How a nanobody's side chains meet one face of a helix-turn-helix protein

A leucine on the target's surface is the landmark of this site: greasy, exposed, and ringed by side chains from all three of the binder's variable loops. The target is an HTH cro/C1-type domain-containing protein, and the chain shown may be only one domain of it. The binder is a nanobody, numbered here sequentially along its chain. Every structure and every verdict on binding below is computed, and nothing has been measured.

Target sequence: MHIRWKLRMAAAQREVWTGTQLRRLLAERGGLELSSASVSALFTKEPSQIKLSTLLALCAALDCTPNDLFDLDTTPDRVPAEPSAPTASEPAARRVGGRSMPPV

Starting nanobody: QVQLVESGGGLVQAGGTLKLSCAASGSTSDILIMAWYRQAPGKQRELVASIILDSDLYYADSVKGRFTISKDNAENTLYLRMNSLKPEDTAVYYCKAFSRGGNRFYSYWGQGTQVTVSS

Co-folded model of the target and the binder:
Amino acid sequence: MHIRWKLRMAAAQREVWTGTQLRRLLAERGGLELSSASVSALFTKEPSQIKLSTLLALCAALDCTPNDLFDLDTTPDRVPAEPSAPTASEPAARRVGGRSMPPV
Amino acid sequence: QVQLVESGGGLVQAGGTLKLSCAASGSTSDILIMAWYRQAPGKQRELVASIILDSDLYYADSVKGRFTISKDNAENTLYLRMNSLKPEDTAVYYCKAFSRGGNRFYSYWGQGTQVTVSS
């Protein structure tokens, strides 16, 4: 069981595509002015913590509920649903250096 | 419905102090955010300070350390104590409440109170 952060999807559904747009709405509707870096982090990373005040300001900014910002997976923690990173296979970007320095 | 009435504005000399009040009435139990905004002549309305969930405070950088926002929950009154006032603080100050009804948020604005800071 885990929680997914889906701010970008909730924003996109409301025609909010950029951090600049969200930052403006947070100030205008949410009573909260965040730096451009903070807004970008909210769009690009899953937070390990979020203040209830920030969460509420986001809901006010996007006219949404907390359920629109989180995806709760109640499946038991046996198999993650997220995509795996590609397996690192033997073909590497720098293959020549990965085998032997001097060719024979 | 929520109604907001601001008071406490006026003319003050630079370096002076004012305290603004915003009395909220009506359906006040669902208010989640209260904030002060200001609008100087020829400029857009800007956020000054806010209280979110009666616990988290925000201040614009231009007023941080000089202004204090507070709320009296028993009287549903929002305050803005403004110290060390500057001519740049001259504006109409608006109270805003943001409340929840069902799955929607509703905004309510006061009519504003004028603050004029002379040099």

The landmark leucine is target L56. In the starting model, the binder's L32 and I33 (CDR1, the first variable loop), I52 and L53 (CDR2) and F105 (CDR3) all pack against it. Polar contacts surround this greasy centre. Binder R104 forms a salt bridge with target D63, D56 hydrogen-bonds to target S53, and Y58 hydrogen-bonds to target E33. The side chains of S50, Y37 and K96 hydrogen-bond to the target's backbone around A27, E28 and G31. This nanobody is the first template, and each mutant below is compared with the template of its moment.

What happens if Y58→E in CDR2 is combined with F105→K in CDR3? The mutant is a much poorer predicted binder, and the template stays. Y58 packs on target L32 and E33 and hydrogen-bonds to E33, while F105 packs on L56 and C59 and its backbone hydrogen-bonds to D63. With both substitutions the model no longer settles on a reliable way to dock, so no new contacts can be read. A likely reason is charge, since E58 would put a second acid beside E33.

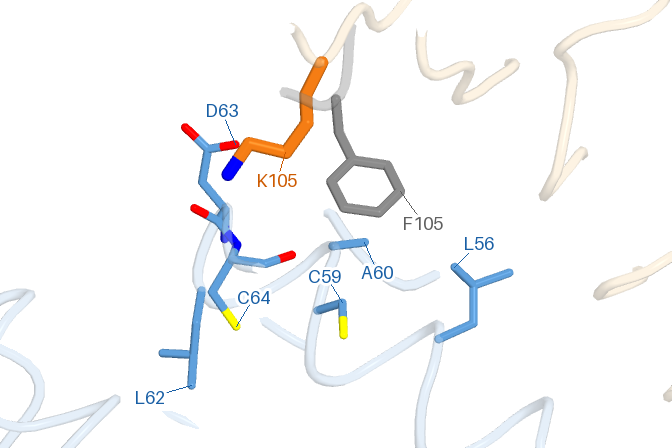
F105→K laid onto the earlier pose, with the old side chain in gray, the new one in orange and target residues including L56, C59 and D63 in blue. The close-ups each come from a single predicted structure, whose polar contacts are dashed; a bond that most other predictions lack is treated as absent in the text.

Suppose Y58→E is paired instead with R104→W, also in CDR3. How does that mutant compare? Predicted binding is much weaker, and the template is kept. R104 is the partner of D63 in a salt bridge, and tryptophan, large but uncharged, cannot replace that pairing. Again no dependable pose emerges, so the share owed to each substitution stays unknown.

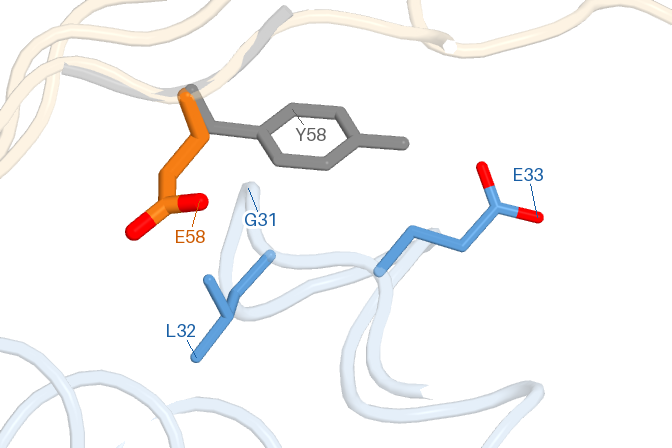
Y58→E laid onto the earlier pose, beside target G31, L32 and E33.

Now consider two greasy positions: L32→R in CDR1 with L53→V in CDR2. Does the site accept them? This mutant is expected to be a much weaker binder and is not carried forward. Binder L32 packs on L56, and L53 packs on target L52 and L56. The docking prediction becomes unreliable. Arginine's charge probably sits badly against a leucine, though the shorter valine could also contribute.

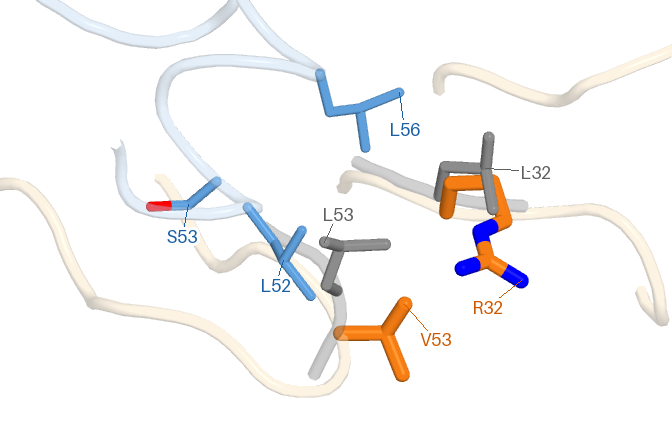
L32→R and L53→V laid onto the earlier pose, near target L52, S53 and L56.

What about S50→N in CDR2 together with F98→T in CDR3? Predicted binding is much reduced, so the template does not change. S50 is a small residue that packs on target G31 and hydrogen-bonds to its backbone; F98 packs on A60. The mutant has no trustworthy docked arrangement. Asparagine may simply be too big for the spot beside G31, but the pair does not separate that from the loss of the phenylalanine.

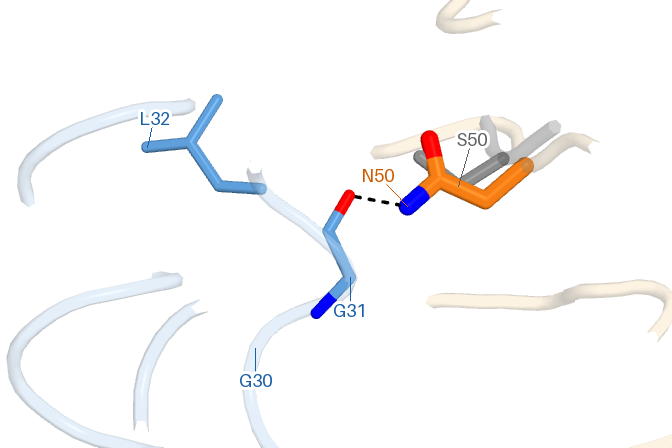
S50→N near target G30, G31 and L32.

Can CDR2 take L53→P and Y58→F at once? The mutant is a far poorer predicted binder, and the template remains. L53 gives up its place on target L52 and L56, and Y58 gives up the hydroxyl that lets it hydrogen-bond to E33. No firm pose is predicted. Proline's rigidity is a plausible culprit in a loop, though the phenylalanine is not cleared.

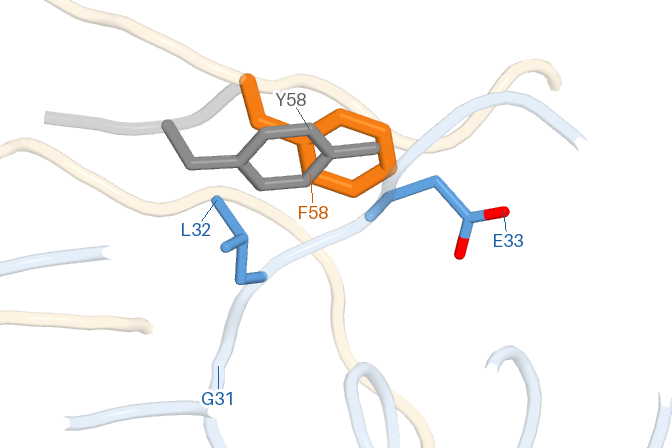
Y58→F near target G31, L32 and E33.

Next, I52→Q and D56→S, both in CDR2: does more polarity in one place and less charge in the other help? Predicted binding is weaker, though not drastically so, and the template stands. Here the model does dock, in a shifted pose. Q52 leaves L56, packs on target L32 and hydrogen-bonds to K51 and S53. S56 loses the old bond to S53 and only grazes K51. Around them, binder L32 picks up target L52 and S53, I33 trades L56 for S53, S50 stops packing on G31, and L53 lets go of target L52. Polar glutamine is probably a poor stand-in for isoleucine next to a leucine.

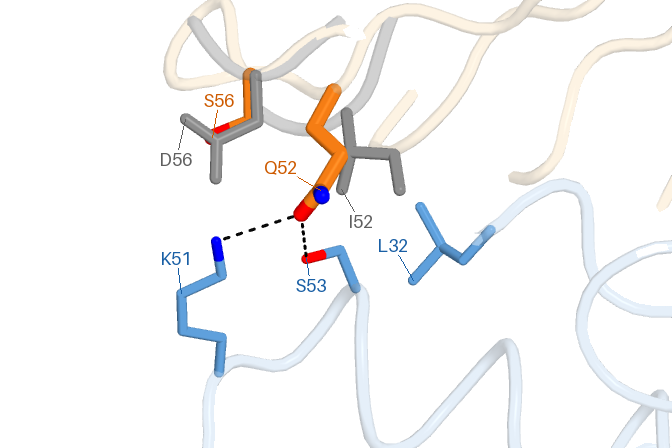
I52→Q and D56→S near target L32, K51 and S53, with the old binder laid onto the new pose.

How does the interface respond to L53→H with D56→K? This mutant is expected to bind far more weakly, and the template is retained. L53 had packed on target L52 and L56, and D56 had packed on and hydrogen-bonded to S53. No pose can be trusted now. Target K51 lies close by, so a lysine at 56 may bring two positive charges together.

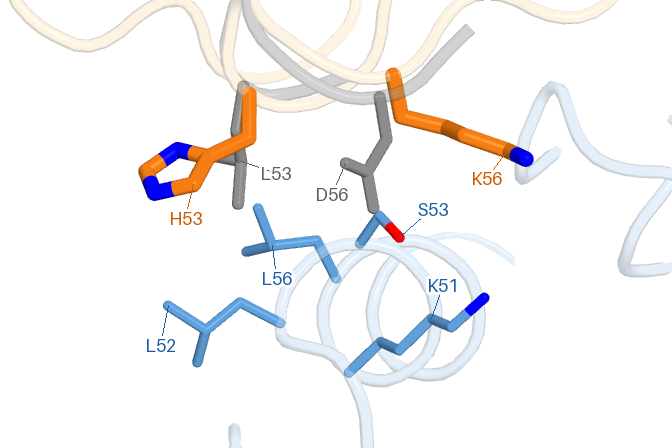
L53→H and D56→K near target K51, L52, S53 and L56.

Try L32→G in CDR1 with F98→T in CDR3. What should one expect of two large side chains made small? The mutant is a much better predicted binder, and both substitutions enter the template. Yet the contacts shrink: G32 is only just within reach of L56, and T98 swaps packing on A60 for a faint touch on R29. The listed contacts do not explain the gain, and nothing here says which substitution brings it.

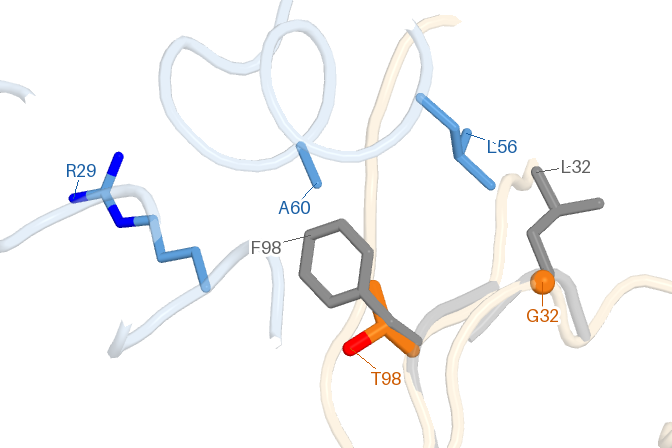
L32→G and F98→T near target R29, L56 and A60.

With that new template, what do S50→N and R104→P do? Predicted binding is much weaker, and the template holds. S50 again gives up its place at G31, and R104 its salt bridge with D63. The docked pose is lost. Proline has no charge to offer D63, which is a likely part of the problem.

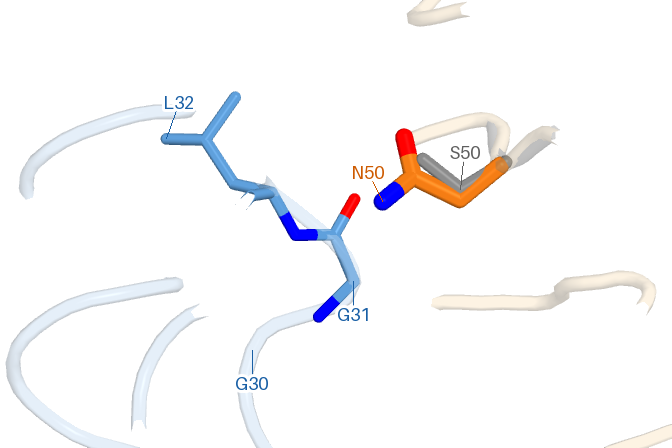
S50→N laid onto the earlier pose, near target G30, G31 and L32.

What if S50 becomes proline instead, S50→P, alongside L53→T? The result is a far poorer predicted binder, and the template is unchanged. Proline's side chain cannot make the hydrogen bond that serine gives to the G31 backbone. L53, which in this template packs on target L52, S53 and L56, becomes a smaller, more polar residue. Docking is no longer predicted with any certainty.

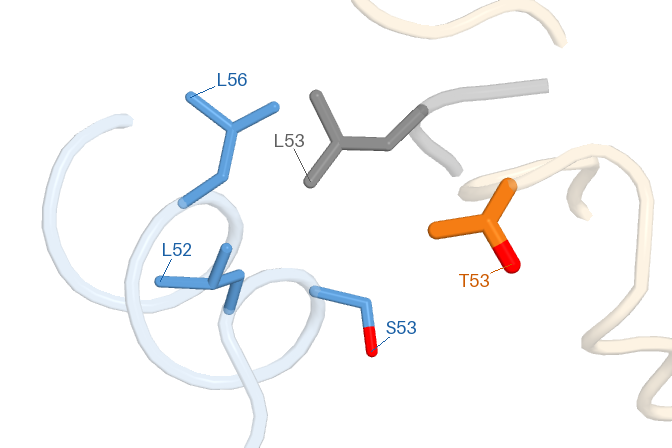
L53→T laid onto the earlier pose, near target L52, S53 and L56.

Does the site tolerate D56→H in CDR2 and F105→M in CDR3? Predicted binding is essentially unchanged, and the template stays as it is. D56 now has a salt bridge with K51 as well as its contacts with S53; H56 keeps only the packing on S53. M105 holds on to A60 and the backbone hydrogen bond to D63 but drops L56 and C59, while N103 gains packing on T65. Methionine is still nonpolar, which may be why the change is tolerated.

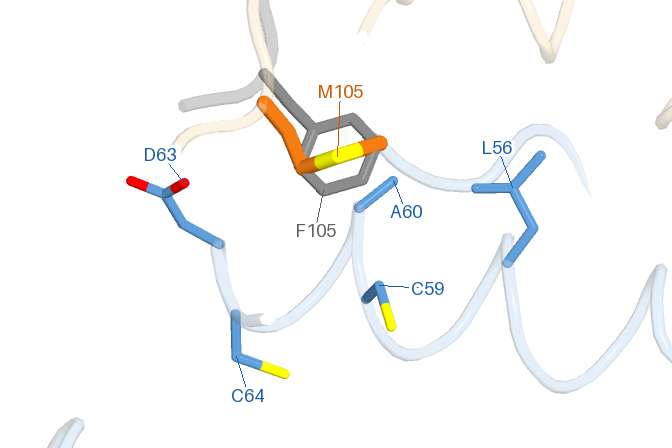
F105→M near target L56, C59, A60, D63 and C64.

And I33→V in CDR1 with R104→V in CDR3? The mutant is expected to be a much weaker binder, so the template is kept. I33 packs on G30 and L56, whereas V33 merely skims G30, G31 and L56. V104 is barely in contact with D63, and new packing of N103 on T65 does not make up for it. The lost charge at 104 is a reasonable suspect, with the trimmed residue at 33 another.

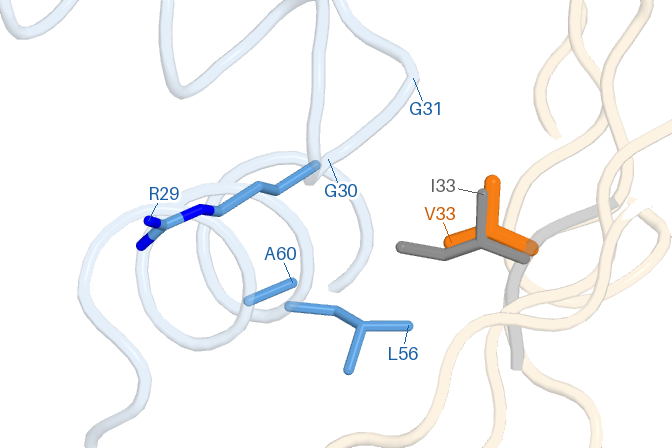
I33→V near target R29, G30, G31, L56 and A60.

Is a near-twin enough at 53? Take L53→I with Y58→V. Predicted binding is much reduced, and the template carries on. Isoleucine is as greasy as leucine, so greasiness alone does not account for the result. Valine at 58 offers nothing polar to E33. With no reliable pose, the contacts cannot settle the matter.

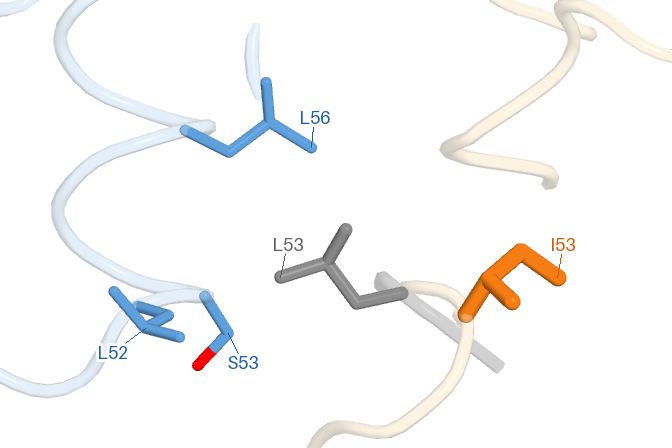
L53→I laid onto the earlier pose, near target L52, S53 and L56.

What follows from Y58→N in CDR2 with Y106→H in CDR3? The mutant is a better predicted binder, and both substitutions join the template. N58 still packs on target L32 but no longer contacts E33. Position 106 has no lasting contact before or after. Elsewhere, I52 gains packing on target L32, R100 forms a salt bridge with D63, and F105 packs on D63. A side chain that is polar but uncharged may suit position 58, though the pair shares the credit.

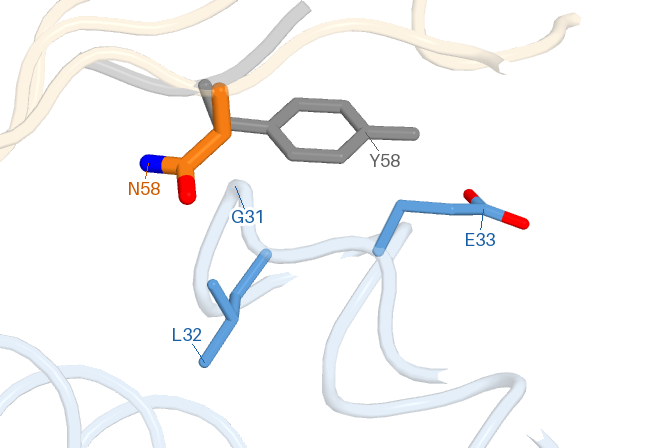
Y58→N near target G31, L32 and E33.

Can a bigger ring at 53 go with a polar side chain at 105, as in L53→F with F105→Q? Predicted binding is far weaker, and the template is not replaced. F53 packs on the same target residues as before: L52, S53 and L56. Q105 loses its backbone hydrogen bond to D63 and its hold on L56, lightly touching C59, A60, D63 and C64. The salt bridges from R100 and R104 to D63 vanish, as does I52's packing on target L32. Polar glutamine is probably a poor match for this greasy patch.

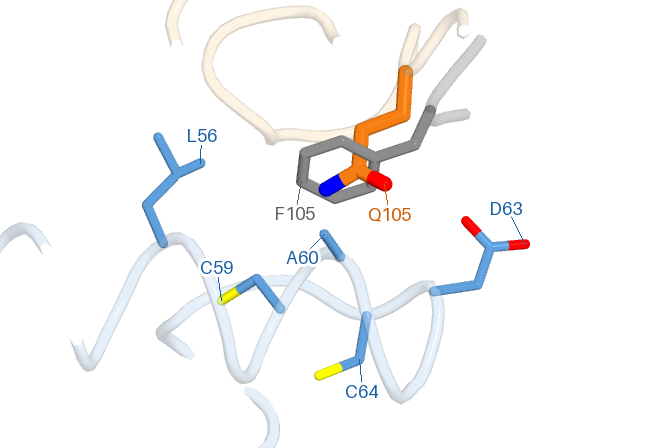
F105→Q near target L56, C59, A60, D63 and C64.

Consider G32→L, which puts the original leucine back in CDR1, with R100→F in CDR3. How does this mutant fare? It is expected to be a stronger binder, and both substitutions are carried forward. L32 packs on L56 again, and F100 packs on T65 in place of the salt bridge to D63, which R104 still holds. Some packing disappears: I33 from L56, I52 from target L32, and L53 from S53. Leucine against leucine is sensible chemistry, but the benefit cannot be assigned to one substitution.

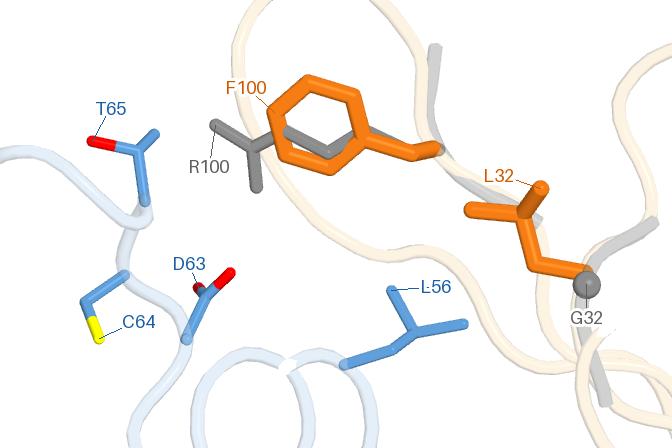
G32→L and R100→F near target L56, D63, C64 and T65.

Do S99→A and F100→Y, neighbours in CDR3, make a difference? Predicted binding is about the same, and the template remains. Position 99 has no steady contact with the target either way. Y100 touches T65 only lightly where F100 packs on it, so that contact does not seem critical.

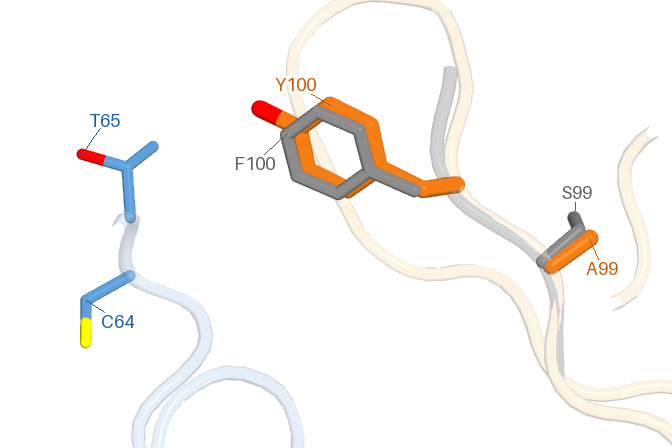
S99→A and F100→Y near target C64 and T65.

The best predicted binder is therefore the template carrying F98→T, Y58→N, Y106→H and R100→F, with leucine back at 32. It is predicted to bind far better than the starting nanobody.

Final nanobody: QVQLVESGGGLVQAGGTLKLSCAASGSTSDILIMAWYRQAPGKQRELVASIILDSDLNYADSVKGRFTISKDNAENTLYLRMNSLKPEDTAVYYCKATSFGGNRFHSYWGQGTQVTVSS

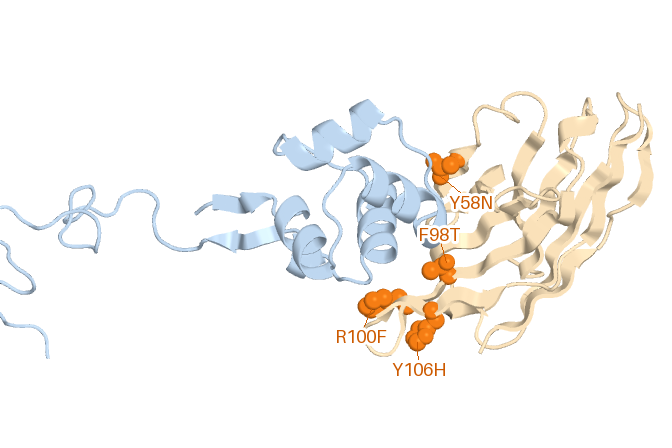
The whole final complex, with the target in pale blue, the binder in pale orange and the side chains that differ from the start as orange spheres.

What does this target want from a binder? Around L56, the predictions favor greasy side chains. Leucine at 53 is the clearest case: valine, proline, histidine, threonine, isoleucine and phenylalanine all come with much weaker predicted binding, though always beside a second substitution. Position 105 favors a nonpolar residue; phenylalanine or methionine serves, while lysine and glutamine appear in poor mutants. Isoleucine looks sensible at 33 and 52, on thinner evidence. At 32, leucine is in the best design and arginine in a poor one, but glycine also appears in an improved mutant.

Near D63, the predictions favor keeping arginine at 104, since tryptophan, proline and valine all accompany large losses. Beside G31, they favor small serine at 50 over asparagine or proline. At 58, asparagine or tyrosine looks safer than glutamate, phenylalanine or valine. At 56, aspartate pairs with K51 and S53 and histidine is tolerated, but lysine is best avoided. Positions 99 and 100 seem more forgiving. Since every mutant carries two substitutions, these are leanings to test one change at a time.